The target is a desulfoferrodoxin ferrous iron-binding domain-containing protein from Methermicoccus shengliensis, or possibly one domain of it. Its binding site is mostly loop, with additional residues from helix and strand.

Target sequence: MVDAVLKKVNRPTGELNDFQKKHIPVIDAPERVRADEAFEVSVTVGEWVKHPNELGHFIEWIELYCGDVLLTRADLGPVLADPKVVFRIRLDESGTLRAVAKCNLHGVWESTKEIAVE

Starting antibody Fv: VH: QVQLQQSGAELVKPGASVKISCKASGVSITDHTINWVKQRPGKGLEWIGQILAKRDLKNYNGKFKGKATLTADKSSSTAYMQLSSLSSEDSAVYFCARSYYSDDGTYLDYWGQGTSVTVSS VL: DIQMTQTTSSLSASLGDRVTISCRASQDIDKFLNWYQQKPDGTVKLLIYYTDKLHSGVPSRFSGSGSGTDYSLTISNLEQEDIATYFCQQQYRSPYTFGGGTKLEIK

Structure prediction before any mutation:
Amino acid sequence: MVDAVLKKVNRPTGELNDFQKKHIPVIDAPERVRADEAFEVSVTVGEWVKHPNELGHFIEWIELYCGDVLLTRADLGPVLADPKVVFRIRLDESGTLRAVAKCNLHGVWESTKEIAVE
Amino acid sequence: QVQLQQSGAELVKPGASVKISCKASGVSITDHTINWVKQRPGKGLEWIGQILAKRDLKNYNGKFKGKATLTADKSSSTAYMQLSSLSSEDSAVYFCARSYYSDDGTYLDYWGQGTSVTVSS
Amino acid sequence: DIQMTQTTSSLSASLGDRVTISCRASQDIDKFLNWYQQKPDGTVKLLIYYTDKLHSGVPSRFSGSGSGTDYSLTISNLEQEDIATYFCQQQYRSPYTFGGGTKLEIK
Repeated sequence: MVDAVLKKVNRPTGELNDFQKKHIPVIDAPERVRADEAFEVSVTVGEWVKHPNELGHFIEWIELYCGDVLLTRADLGPVLADPKVVFRIRLDESGTLRAVAKCNLHGVWESTKEIAVE
Repeated sequence: QVQLQQSGAELVKPGASVKISCKASGVSITDHTINWVKQRPGKGLEWIGQILAKRDLKNYNGKFKGKATLTADKSSSTAYMQLSSLSSEDSAVYFCARSYYSDDGTYLDYWGQGTSVTVSS
Repeated sequence: DIQMTQTTSSLSASLGDRVTISCRASQDIDKFLNWYQQKPDGTVKLLIYYTDKLHSGVPSRFSGSGSGTDYSLTISNLEQEDIATYFCQQQYRSPYTFGGGTKLEIK
């Protein structure tokens, strides 16, 4: 299991087990926003089942994309930084928000949320 | 066989310093943290801090910042804790213990035998 | 800091009894709760991690349960070798604090 999770970007669907729930980023964002008007997006790893936050086991970073475009990234230190980040962004067209996060032991994990721009 | 062997008992005067060693055998200390725990006579356990030698990272209980200093020697697989400015409240048994990082959580799977420190007034 | 409370400091029980030791956290620790056994000679070993996962080699008469702030260790069919002090420890957030311990004696 550990080897397989390191070899890909993990995008589990359906009913998740606890290991997947610990790692899947959760996007909290408005369903609709106005074009070019700033709004907040929060991304949390461990929302469903808490992820460890130890010197040797932690979430290293969280990235936010819209489609293929990187919007922002937060690098996290162990222990002192919880894996919840609030980003302030603007969009000019509808798309798919993609949150990507890395665990130092268990690889890279992604979730998505559709967002409408009016 | 993993084993943590601590240095022997210490009898020291107030104001002095002491350095306790914790030698790992059967495994290198590089990939796991070594934790230090205090137990005063008839009392519970207090977590002091930890060191991850591979990355030279330390994490202290704020109560012990300035009291305890954690170091490690990777080549000898030995962790150290120095206690400074000793007082009677520092009289205790001190344990080292190794963290293990499982999928479900972290725990202390191997403990040293403990080192008794007695501060005589 | 997260405080861990074991309200019962000592227990007496008979061989073959079932005993339950309680541990309460000052805030939700999301099941990051371990149990340790300290024998009278001072040696410490892990029994249970992540609330209810039994460490390798630990007898199945030991079990753990709990969530949120309330946790317990249960020892069924008490044996002479179970004379020890039992500590809970949260591993949710540094500093990784211990409960005050519960000393178990066989009467």

Numbering is sequential along each chain. Binder residues are marked VH or VL, and unmarked residues belong to the target. All structures and effects here are computed predictions, plausible but untested by experiment.

## Mutant 1

The edits are VH D103N and VL D30L. In CDR-H3, VH D103 rests against F19 and hydrogen bonds to H106 and, through backbone, to K22. In CDR-L1, VL D30 contacts K50. The mutant is predicted to perform worse than the starting design. No reliable pose emerges. Both edits remove a negative charge near a target lysine, but their effects cannot be separated.

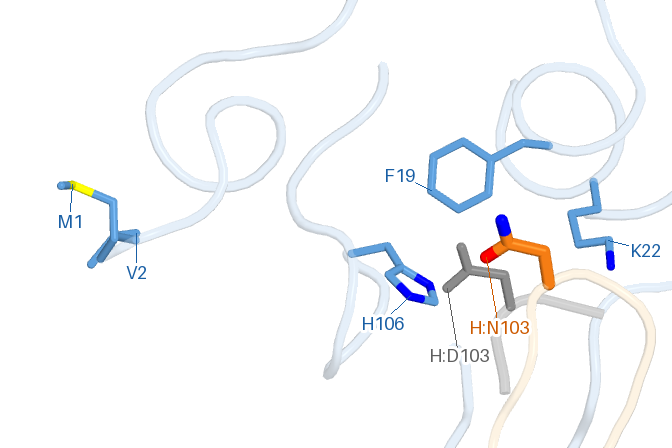
VH D103N near F19, K22 and H106, with the old side chain gray, the new one orange and target residues blue. Dashes in these pictures mark polar contacts in a single prediction; some don't hold up in repeat predictions, and the text doesn't count them.

## Mutant 2

VH N59F replaces a CDR-H2 residue lying against L55, and VL D30G removes the side chain touching K50. This is likely on par with the starting design as a binder, and neither edit is kept. The phenylalanine reaches L55, V79 and L80, while the glycine only grazes K50 and VL Q91 loses its hydrogen bond to E54. The added hydrophobic contact may offset those losses.

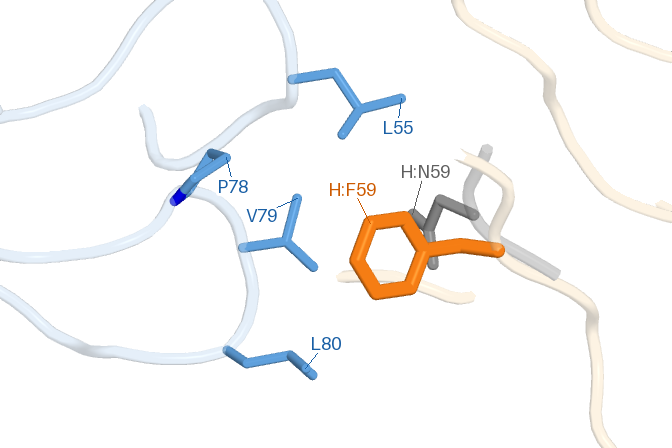
VH N59F with L55, V79 and L80.

## Mutant 3

VH Q50R alters another CDR-H2 contact with L55, and VL Y92H alters a CDR-L3 contact with K50. Predicted affinity decreases relative to the starting design. The binder's placement is uncertain. Arginine may be too large or too charged beside a leucine, or histidine may cover K50 less well.

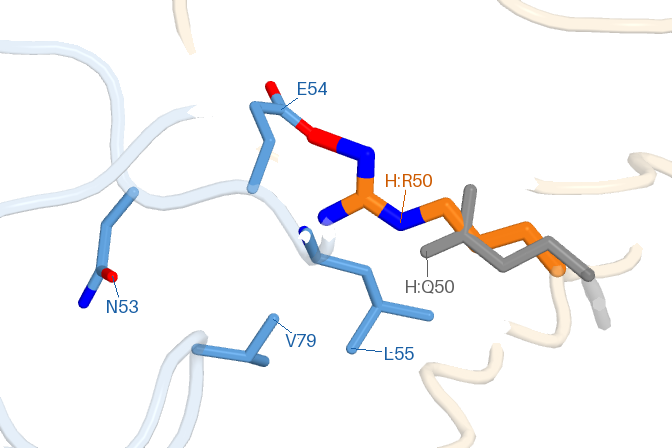
VH Q50R with N53, E54, L55 and V79.

## Mutant 4

VH T106L, at a CDR-H3 position touching E54, is paired with VL D30G beside K50. Modelled binding is about as strong as in the starting design, which stays in place. The leucine meets P52, E54 and H57, and the glycine again hardly reaches K50. VH T33 and VH Q50 gain hydrogen bonds to E54 and VL F32 touches H51, while VL Q91 stops packing against E54. The interface seems to rearrange without net benefit.

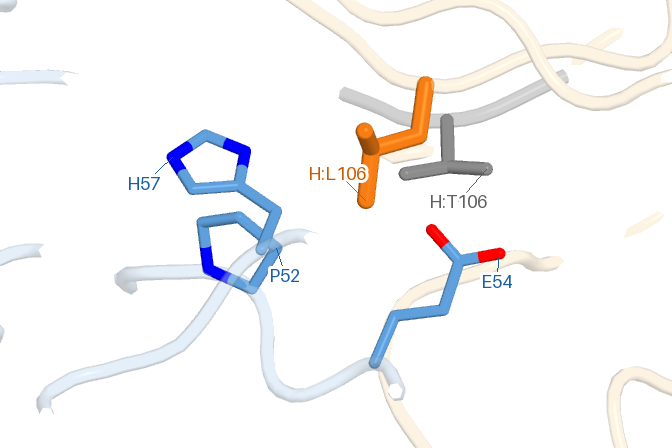
VH T106L with P52, E54 and H57.

## Mutant 5

VL F32L replaces a CDR-L1 ring that lies against K50 and P52. The mutant is expected to perform worse than the starting design. Its pose is unreliable, but the loss belongs to this one edit. A flat aromatic face probably covers the proline and the lysine's carbon chain better than a branched side chain can.

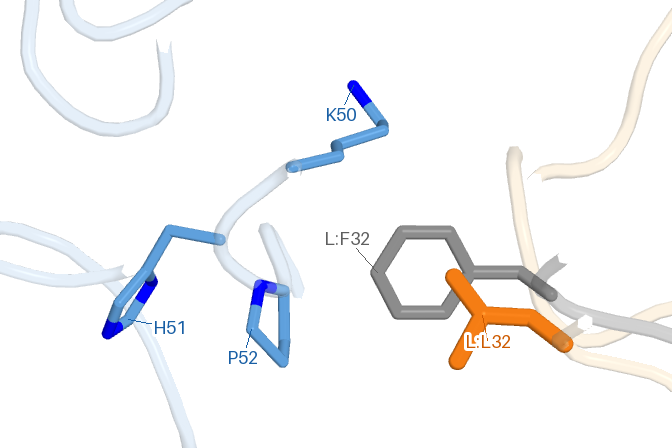
VL F32L with K50, H51 and P52.

## Mutant 6

VH N59F, beside L55, comes with VH Y101H. The CDR-H3 tyrosine contacts E54, G56 and H57 and hydrogen bonds to the G56 backbone. The result is likely a poorer binder than the starting design, with no dependable pose. VH N59F was tolerated in mutant 2, so suspicion falls on the smaller ring at VH 101, though that edit is not isolated.

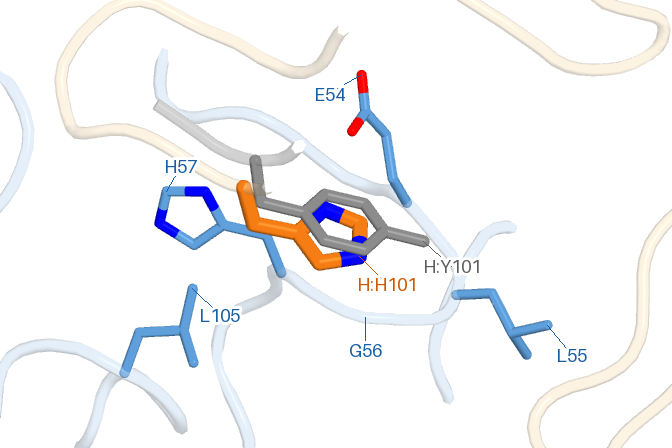
VH Y101H with E54, G56 and H57.

## Mutant 7

The edits are VH Q50L and VL Q91A. VH Q50 touches L55, while VL Q91, in CDR-L3, lies against E54 and hydrogen bonds to it. Predicted affinity falls far below that of the starting design, and the new contacts cannot be assigned. Replacing both glutamines with nonpolar residues may leave the charge of E54 poorly satisfied.

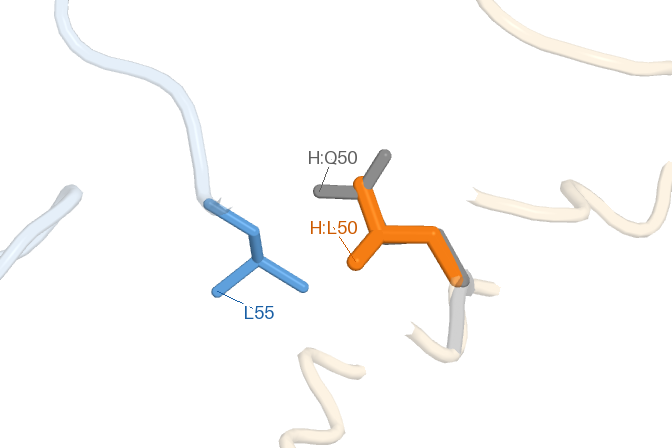
VH Q50L near L55, with the mutant laid onto the earlier design's pose.

## Mutant 8

VL D30N swaps the acid touching K50 for an amide of similar size. Modelled binding is stronger than in the starting design, making this the best design so far. The asparagine still contacts K50, and VL Q91 loses its hydrogen bond to E54. These contacts do not explain the gain, but a negative charge at VL 30 appears unnecessary.

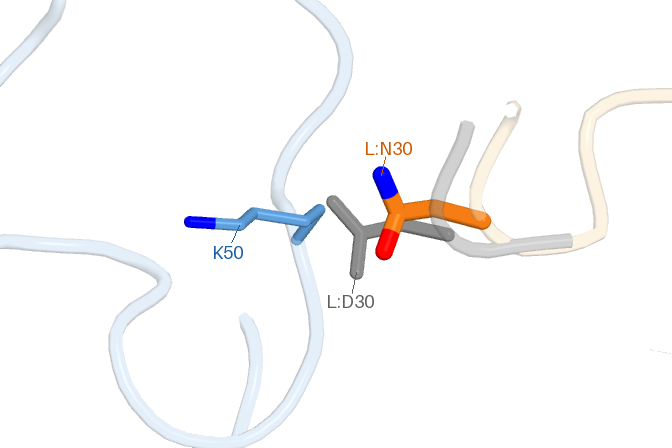
VL D30N with K50.

## Mutant 9

VH D103L replaces the aspartate that meets F19, K22 and H106, and VL F32V replaces the ring on K50 and P52. The mutant is predicted to perform far worse than the best design so far. No trustworthy pose results. Losing the ring probably hurts, as in mutant 5, and the leucine's share is unknown.

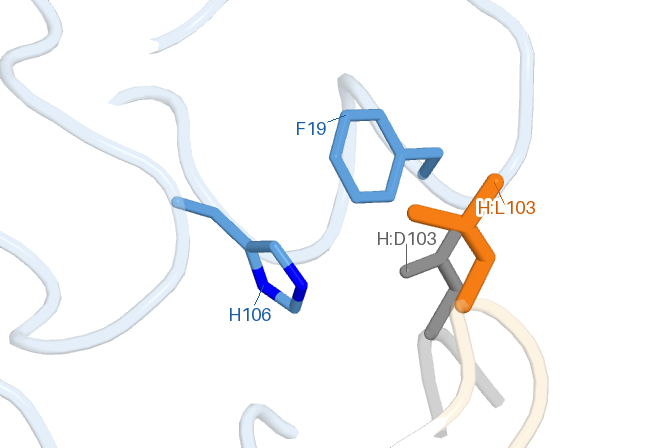
VH D103L with F19 and H106.

## Mutant 10

VH D104G changes a CDR-H3 residue with a backbone hydrogen bond to K22. VL R93D reverses the charge of a CDR-L3 residue that forms a salt bridge with D82. This is likely a much poorer binder than the best design so far, and its pose is unresolved. The new aspartate could repel D82, and glycine could loosen CDR-H3.

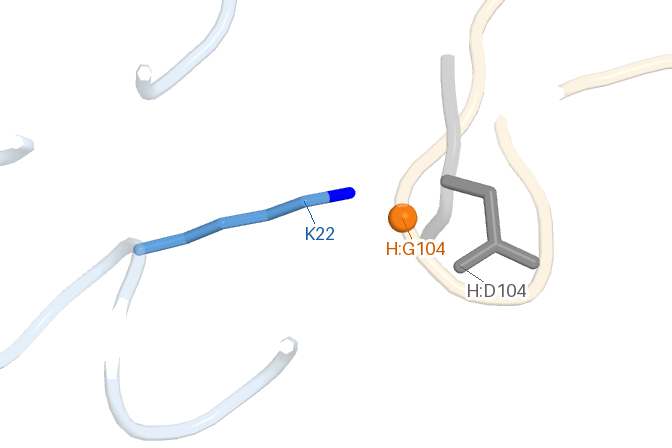
VH D104G with K22.

## Mutant 11

VH Q50D, next to L55, is combined with VH D103Y, next to F19, K22 and H106. Predicted affinity drops sharply from the best design so far. Without a reliable pose, the cause is open: an acid may be unwelcome near L55 and its neighbor E54, or the tyrosine may be too bulky.

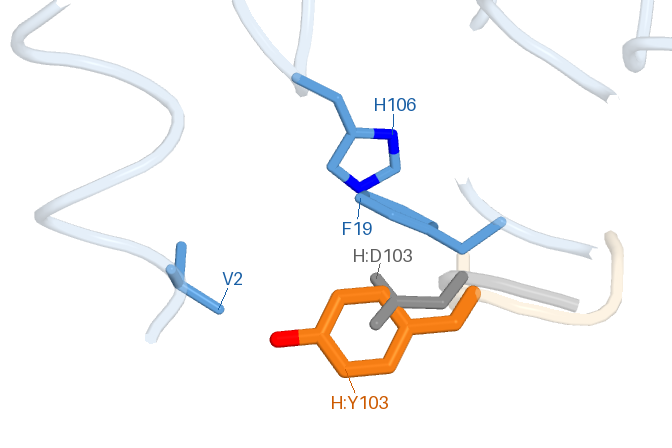
VH D103Y near V2, F19 and H106, with the mutant laid onto the earlier design's pose.

## Mutant 12

VH T33L enlarges a CDR-H1 residue that just brushes L55 and G56. VH Y101T replaces the ring now resting on G56, H57 and L105. Modelled binding is far weaker than in the best design so far, and the placement is uncertain. Threonine probably cannot span the tyrosine's surface, although crowding by the leucine could also contribute.

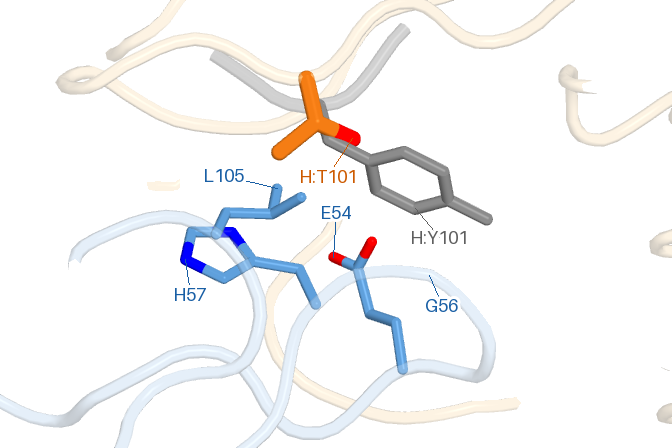
VH Y101T with G56, H57 and L105.

## Mutant 13

VH D104S changes the residue with a backbone hydrogen bond to K22, and VL N30D restores the original acid against K50. The mutant is expected to perform worse than the best design so far. Both contacts survive, so they offer no explanation. Undoing the edit from mutant 8 may be enough, leaving the serine's effect unclear.

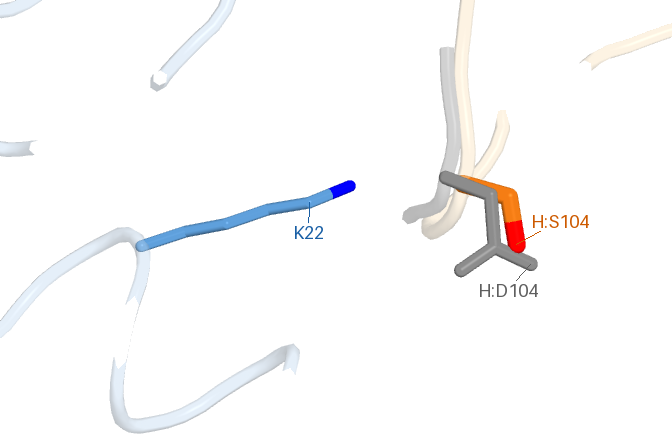
VH D104S with K22.

## Mutant 14

The edits are VL N30Y and VL Q91K. The asparagine contacts K50, and the glutamine now makes only marginal contact with E54. This is likely a better binder, and it becomes the best design so far. The tyrosine lies against K50 and the lysine forms a salt bridge with E54, while VH T106 loses a hydrogen bond to that glutamate. Charge pairing and a broader surface against K50 are both plausible reasons, and neither is isolated.

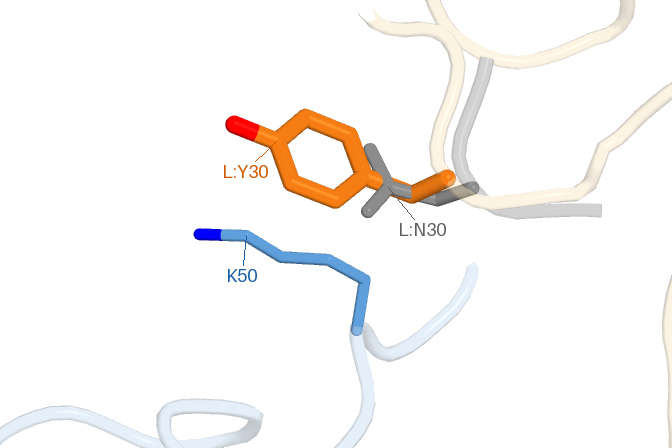
VL N30Y with K50.

## Mutant 15

VH D103P replaces the aspartate at F19, K22 and H106, and VH T106S trims the threonine touching E54. Predicted affinity increases over the best design so far, and both edits are kept. The proline rests on F19 and H106, giving up the hydrogen bond to H106 but retaining the backbone one to K22. The serine hydrogen bonds to E54 through both backbone and side chain.

Nearby, VH S102 gains a backbone hydrogen bond to H57, VH Y101 trades contact with L105 for E54, and VL Y96 stops packing against E54. Proline may stiffen CDR-H3 while serine lets it settle closer, but the credit cannot be divided.

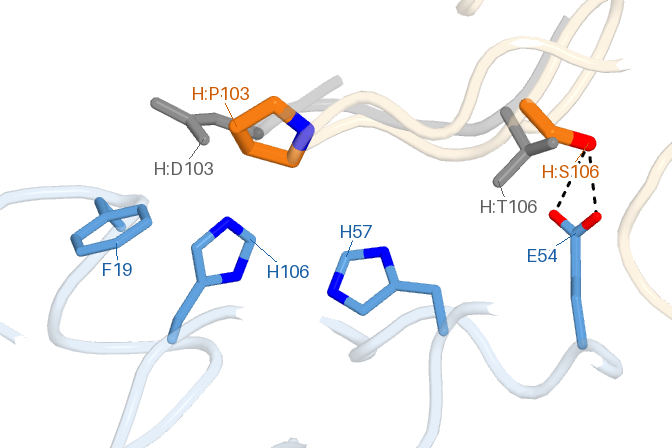
VH D103P and VH T106S with F19, E54, H57 and H106.

## What the predictions favor

Mutant 15 is the best overall, carrying VH D103P, VH T106S, VL N30Y (originally D30) and VL Q91K. It has a confidently modelled interface and is predicted to bind far better than the starting design.

Final sequence: VH: QVQLQQSGAELVKPGASVKISCKASGVSITDHTINWVKQRPGKGLEWIGQILAKRDLKNYNGKFKGKATLTADKSSSTAYMQLSSLSSEDSAVYFCARSYYSPDGSYLDYWGQGTSVTVSS VL: DIQMTQTTSSLSASLGDRVTISCRASQDIYKFLNWYQQKPDGTVKLLIYYTDKLHSGVPSRFSGSGSGTDYSLTISNLEQEDIATYFCQQKYRSPYTFGGGTKLEIK

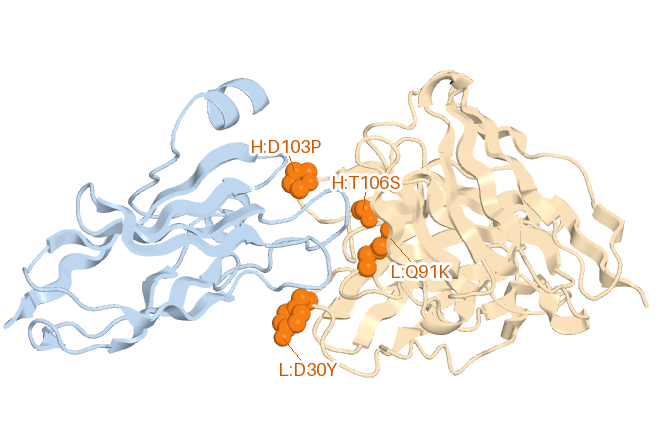
The final complex, with the target pale blue, the binder pale orange and side chains that differ from the start as orange spheres.

The predictions favor a binder built around the target loop from K50 to H57. E54 suits a positive charge at VL 91 and a small hydrogen bonding residue at VH 106. K50 and P52 suit aromatic cover from VL F32, with tyrosine or asparagine at VL 30 preferred to aspartate. VH Y101 spans E54, G56 and H57, while VH T33, VH Q50, VH L52, VH L57 and VH N59 surround L55. At the edges, compact VH P103 fits against F19 and H106, and salt bridges join VH D104 to K22 and VL R93 to D82.

The clearest edit to avoid is replacing the VL F32 ring with an aliphatic side chain. The predictions also disfavor shrinking VH Y101, substituting VH Q50, placing leucine or tyrosine at VH 103 and reversing the charge of VL R93, although these warnings all come from paired edits.